# Mutating a minibinder against a bacterial DUF1905 domain-containing protein

Target sequence: MSQIGVNFKPGDKVIWWKRIPGGDYVYPVAAVVIALTAKRIKIQGDDDGEIVIRFVPPESLQKRESI

Starting binder sequence: DRRALARAVARARRAFRRYRGSPPARTMSSVLSLAIMGEPRNALLALRRVLDEPGRARFFADVKGASPAERARLERLVDRFERILERIVRAELQ

All structures and binding effects described here were predicted by computation, and none was measured in an experiment.

## P24W and E53Y

The variant combining P24W, in binder helix 2, with E53Y, in a loop, ranked worse than the starting design. Originally, P24 rested against target Y25 and E53 against target V26. With two bulky aromatics in their place, the binder could not be placed reliably on the target. Crowding was a possible cause, but neither mutation could be singled out. The starting sequence remained the working design.

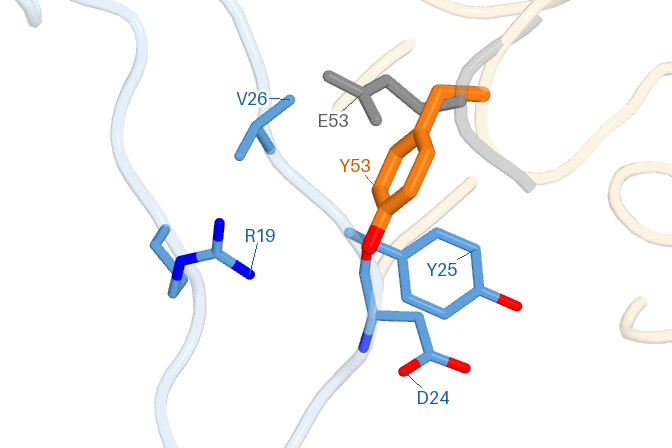
Binder mutation E53Y, with the old side chain in gray, the new one in orange, and target R19, D24, Y25 and V26 in blue. In every panel, a dashed line is a polar contact in that particular model; some don't hold up in repeat predictions, and the text doesn't count them.

## S29K

Predicted affinity was essentially unchanged by S29K in helix 2. The serine had hydrogen-bonded to target D48. Lysine lay against the same aspartate and formed a salt bridge, while binder R26 also gained contact with it. A charge pair may only repay the cost of displacing water and ordering a flexible side chain. The mutation was not kept.

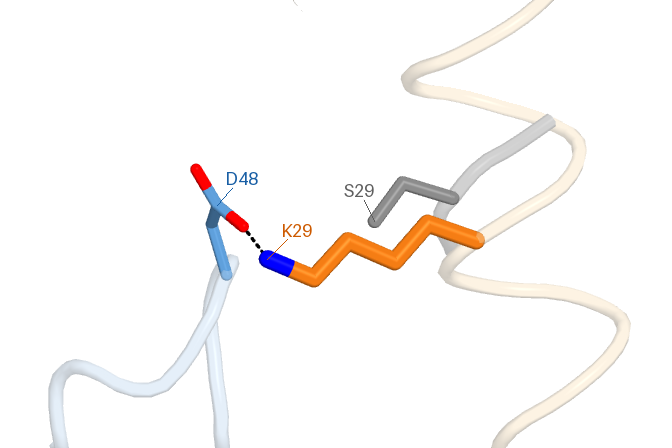
Binder mutation S29K beside target D48.

## A46R

With A46R in helix 3, predicted affinity fell. The alanine methyl group had nestled against target W17 and P28, whereas the arginine variant had no dependable binding arrangement. A long, charged side chain probably fitted poorly against these two largely nonpolar rings, and alanine was retained.

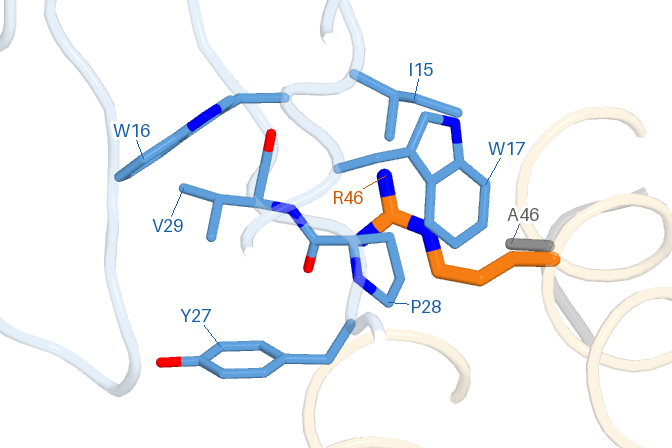
Binder mutation A46R, overlaid on the earlier design's pose, near target W17, Y27 and P28.

## T27V and R41L

Together, T27V in helix 2 and R41L in helix 3 ranked better. Valine, which has a methyl where threonine has a hydroxyl, kept the contact with target Y27 and added target Y25. Leucine gave up the arginine's salt bridge to target E65 but lay against both E65 and I67, and binder L93 now reached that isoleucine too.

Both mutations plausibly improved nonpolar packing, although their shares of the gain could not be separated. This variant became the working design.

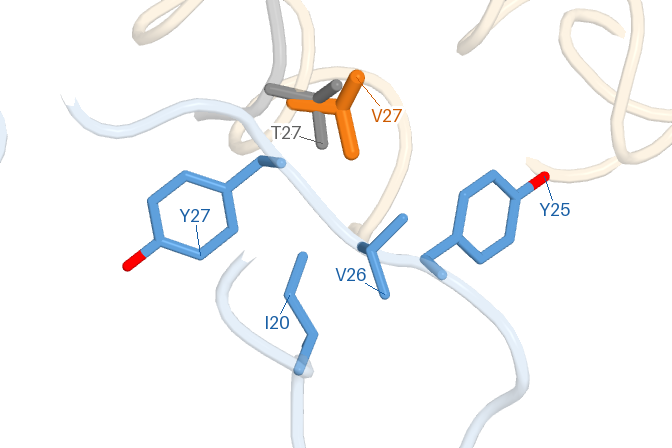
Binder mutation T27V among target I20, Y25, V26 and Y27.

## R26W and E92Y

Introducing R26W in helix 2 and E92Y in helix 5 lowered predicted affinity. In the working design, R26 touched target I20 and Y27 and hydrogen-bonded to the latter; tryptophan kept only I20. E92 had met target I67, but tyrosine found no consistent partner. Binder E53 gained contact with target V26, apparently too little compensation, and both mutations were dropped.

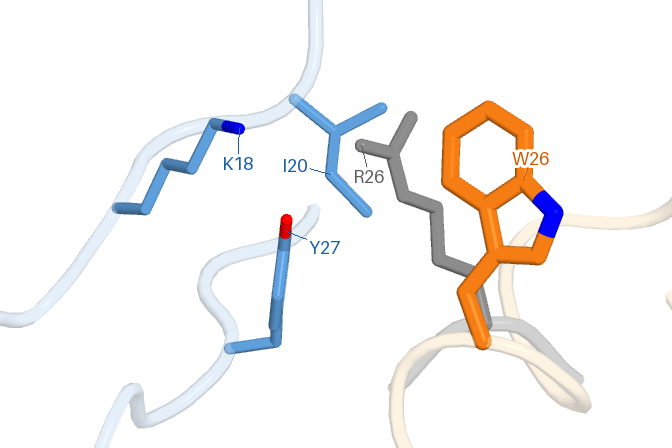
Binder mutation R26W with target K18, I20 and Y27.

## E39W and N42W

The variant carrying E39W, in the loop before helix 3, and N42W, within that helix, ranked far worse. E39 had formed a salt bridge with target R64, while N42 had fitted against target R64 and E65 and hydrogen-bonded to the E65 backbone. No trustworthy complex emerged with the tryptophans. Lost polar interactions or added bulk at either site could have been responsible, and the pair was discarded.

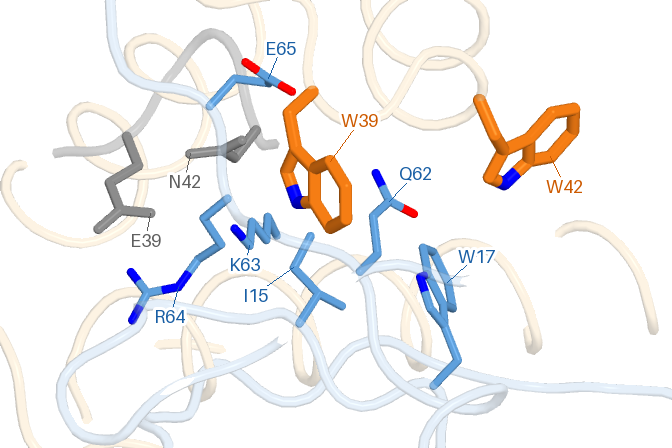
Binder mutations N42W and E39W, overlaid on the earlier design's pose, near target I15, W17, R64 and E65.

## N42S

N42S left the ranking about where it was. Serine preserved the hydrogen bond to the backbone of target E65, although it lost the asparagine's packing against R64 and E65. In this background, a small polar residue able to make that bond seemed sufficient. With nothing gained, the working design kept N42.

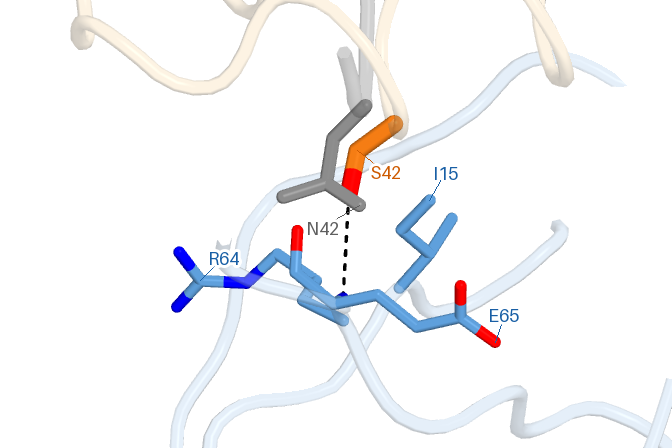
Binder mutation N42S with target I15, R64 and E65.

## S30L and L34K

Predicted affinity fell sharply when S30L and L34K were made in helix 2. S30 had touched target Y27 and P28, and L34 had also leaned on P28. The variant could not be positioned with confidence. Leucine may have been too large at position 30, or lysine may have brought charge onto a nonpolar patch. Neither was carried forward.

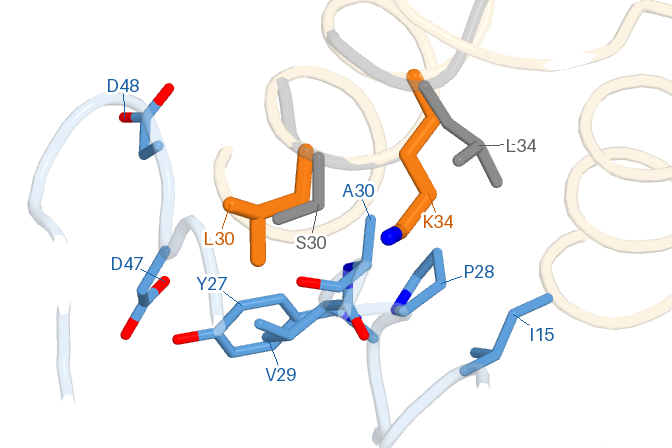
Binder mutations S30L and L34K, overlaid on the earlier design's pose, near target I15, Y27, P28 and A30.

## L41Q

The L41Q variant ranked worse. Where leucine had covered target E65 and I67, glutamine only grazed E65. Binder L93 also lost target I67, although binder V50 gained target P28. This single mutation suggested that leucine's branched hydrocarbon suited the isoleucine better than a polar amide did, and L41 stayed.

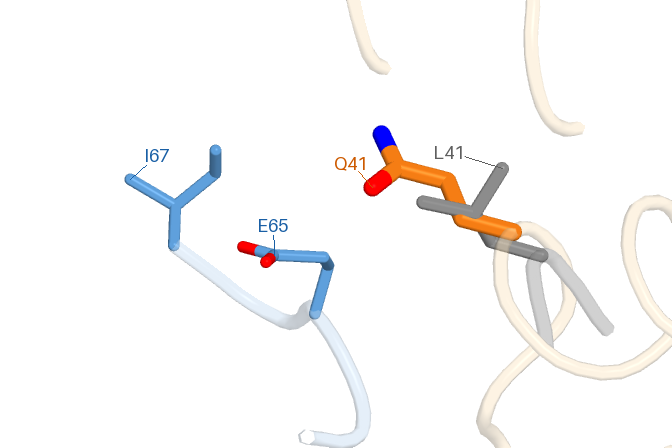
Binder mutation L41Q beside target E65 and I67.

## P23A

P23A, in helix 2, produced a large rise in predicted affinity. Proline and alanine both contacted target Y25, so the contacts did not explain the gain. Proline restricts the backbone and lacks an amide hydrogen, and alanine may have let this part of the helix settle more favorably. The mutation joined T27V and R41L in the working design.

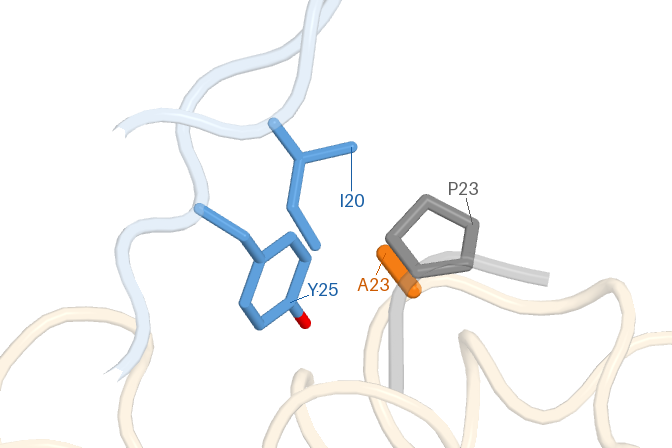
Binder mutation P23A with target I20 and Y25.

## S30G and L85A

Predicted affinity rose with S30G in helix 2 and L85A in helix 5. Serine had sat against target Y27 and P28, whereas glycine only brushed P28. Position 85 had no persistent target contact before or after, so new contacts could not account for the result. Removing the serine side chain might have eased a tight approach, but L85A could also have acted through the binder's fold. Both entered the working design.

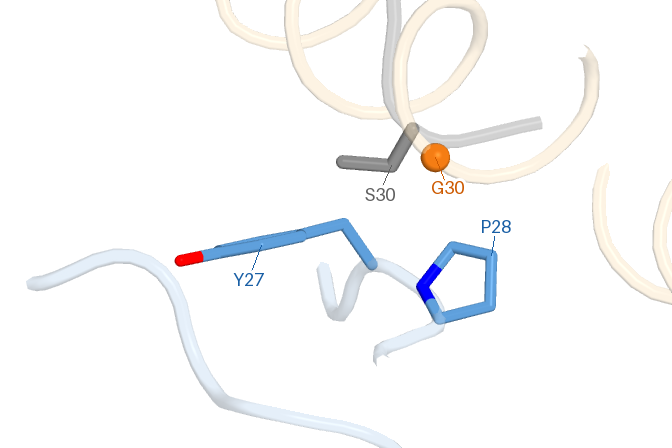
Binder mutation S30G next to target Y27 and P28.

## E39A and P54L

Two loop mutations, E39A and P54L, gave a variant that ranked far worse. E39 had paired with target R64, and P54 had rested on target Y25; afterward, the binder's placement was uncertain. Alanine could not supply the salt bridge, and leucine may have reshaped its loop, but the two effects were not separable. The working design was unchanged.

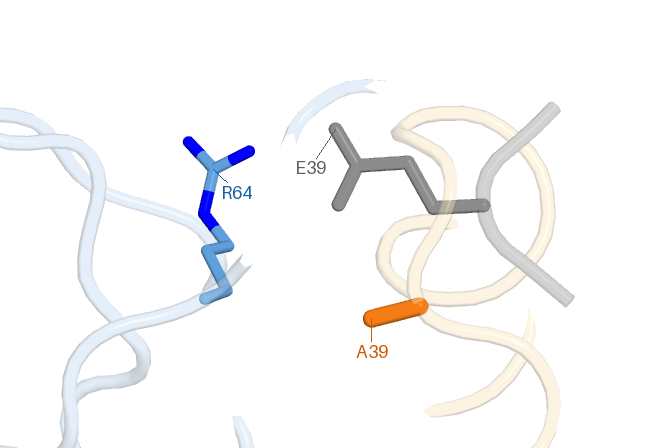
Binder mutation E39A beside target R64.

## L41M and L93P

A steep fall in predicted affinity followed L41M in helix 3 and L93P in helix 5. Both leucines had contacted target I67, and neither replacement did: methionine just skimmed target E65, and proline made no lasting contact. The loss of packing around I67 was a likely cause, and proline may also have disturbed the end of its helix. Both leucines were retained.

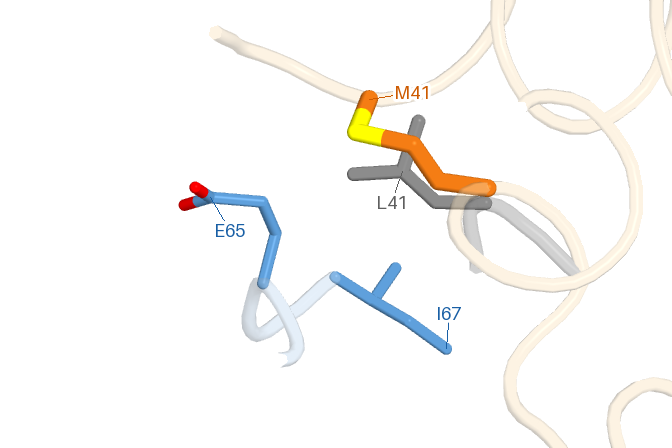
Binder mutation L41M with target E65 and I67.

## E39Q

On its own, the loop mutation E39Q ranked far worse. Glutamine still lay against target R64 but formed no salt bridge. Contacts from binder L34 to target I15 and from binder E92 to target I67 also disappeared. Because glutamine is nearly the size of glutamate, the comparison pointed to negative charge as the important property. E39 was kept.

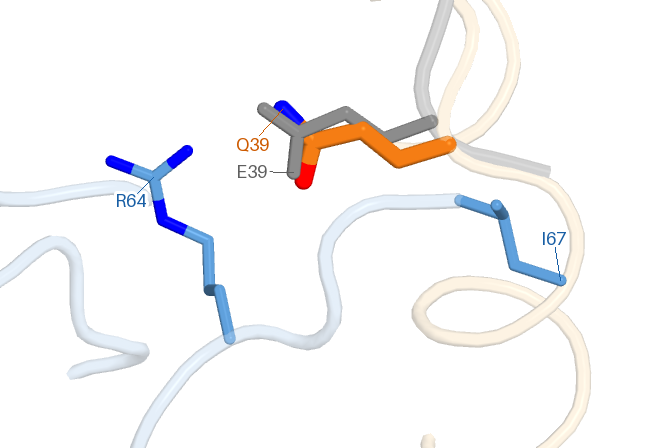
Binder mutation E39Q near target R64 and I67.

## N42S in the A23, G30, A85 background

When N42S was made in the updated working design, predicted affinity fell. This time serine lacked the hydrogen bond to the target E65 backbone and made only glancing contact with target I15, R64 and E65. The intervening mutations may have shifted the binder enough to put that bond beyond the shorter side chain's reach. A mutation tolerated in one background was thus costly in another, and N42 stayed.

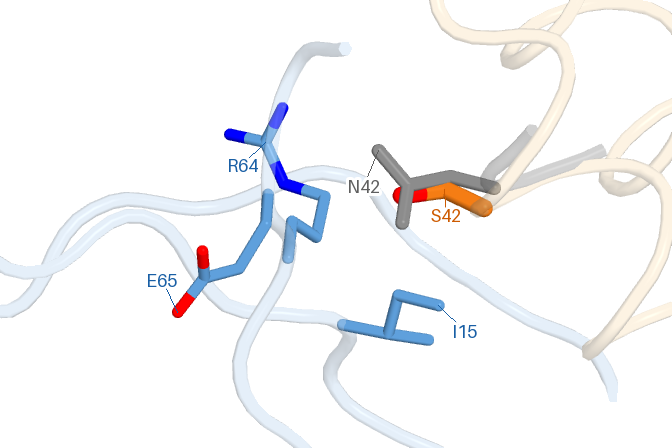
Binder mutation N42S beside target I15, R64 and E65.

## N42Y

N42Y, at the same helix 3 position, ranked far worse. Tyrosine kept the hydrogen bond to the target E65 backbone and pressed against target I15 and R64. Binder S29 gained a hydrogen bond to target D48, and binder L34 reached target A30. However, binder E39, L41 and E92 lost their packing against target R64, E65 and I67, respectively. The large ring appeared to preserve its own bond at its neighbors' expense, and it was not adopted.

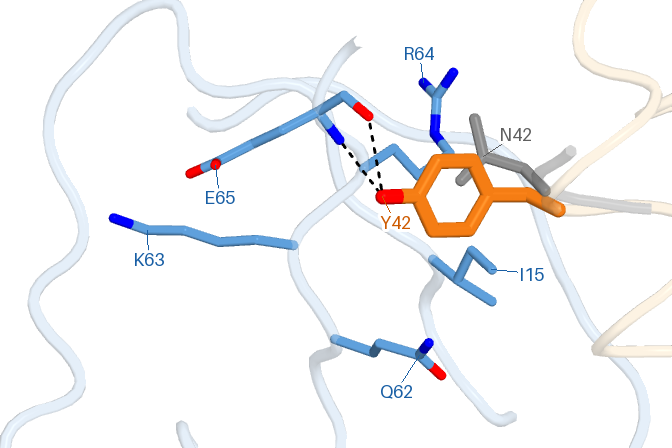
Binder mutation N42Y among target I15, Q62, K63, R64 and E65.

## G30S and N42S

Pairing G30S in helix 2 with N42S in helix 3 lowered predicted affinity greatly. S30 restored fuller contact with target P28, and S42 touched target R64 and bonded to the E65 backbone. Binder P24 gained target Y25, and binder E39 formed a salt bridge with target K13. Against this, binder R26 lost target I20 and its salt bridge to target D47, and binder L93 lost target I67.

The fall exceeded that for N42S alone in the same working design, suggesting that glycine was preferable at position 30. Neither mutation was kept.

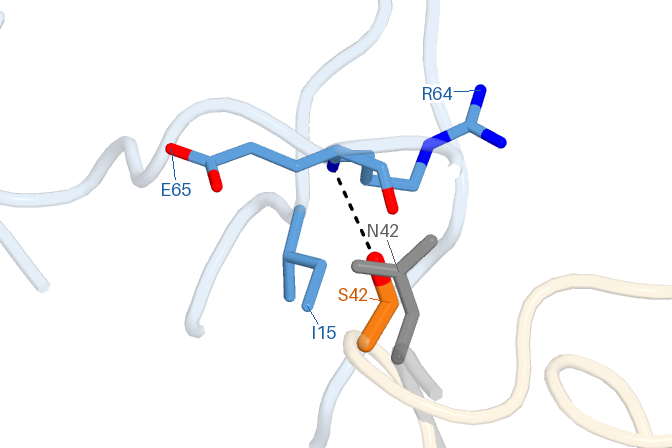
Binder mutation N42S in the double variant, with target I15, R64 and E65.

## E39N

The loop mutation E39N ranked far worse and was set aside. Asparagine left target R64, instead hydrogen-bonding to the backbone of target E65 and touching I67. Binder S29 gained a hydrogen bond to target D48, while binder L93 lost target I67. As with E39Q, a neutral amide seemed unable to substitute for the charge pair.

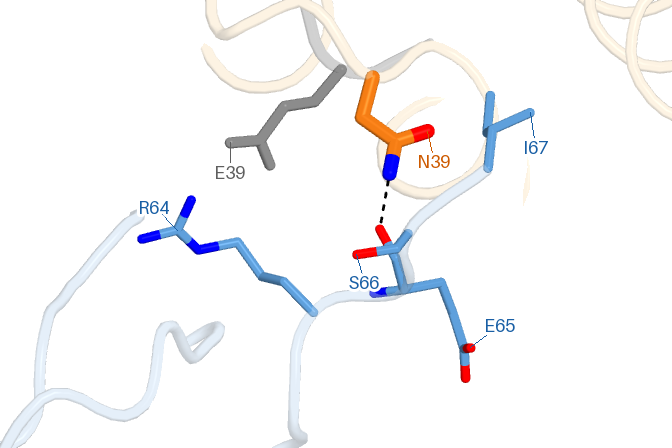
Binder mutation E39N with target R64, E65, S66 and I67.

## The final design and what the target favored

The best design carried P23A, T27V, S30G, R41L and L85A. It ranked far better than the starting design, and its interface was predicted with confidence.

Final binder sequence: DRRALARAVARARRAFRRYRGSAPARVMSGVLSLAIMGEPLNALLALRRVLDEPGRARFFADVKGASPAERARLERLVDRFERIAERIVRAELQ

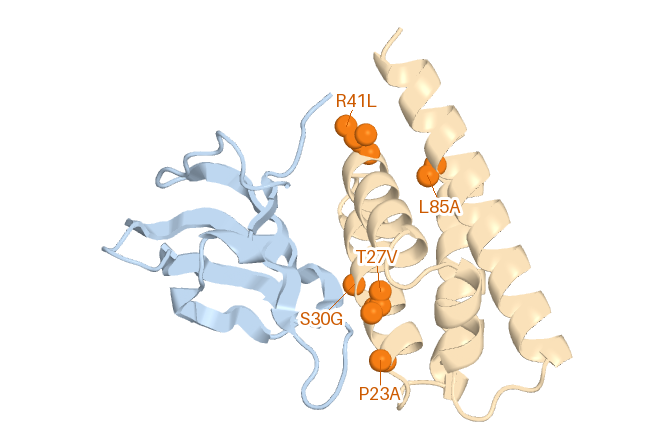
The final complex, with the target in pale blue, the binder in pale orange and the side chains that differ from the start as orange spheres.

The predictions favored compact, mostly nonpolar side chains against the target's rings. Binder A23, V27, P54 and F59 gathered around target Y25, binder V31 and L34 met target P28, and binder A46, R49 and V50 covered target W17. Alanine was preferred to proline at position 23 and to arginine at 46, and glycine appeared best suited to 30. A second patch formed around target I67, contacted by binder L41, V89, E92 and L93, with leucine favored at 41.

Among polar residues, the predictions most clearly favored glutamate at binder position 39, opposite target R64, and asparagine at 42, bonded to the target E65 backbone. Binder R26 and R58 formed salt bridges with target D47 and D24, respectively, and binder D62 hydrogen-bonded to target Y25, although none of these three was mutated alone.

By the same predictions, the changes to avoid were neutralizing position 39, placing a large aromatic at 42, loosening the packing around target I67, and bringing bulk or charge against target P28.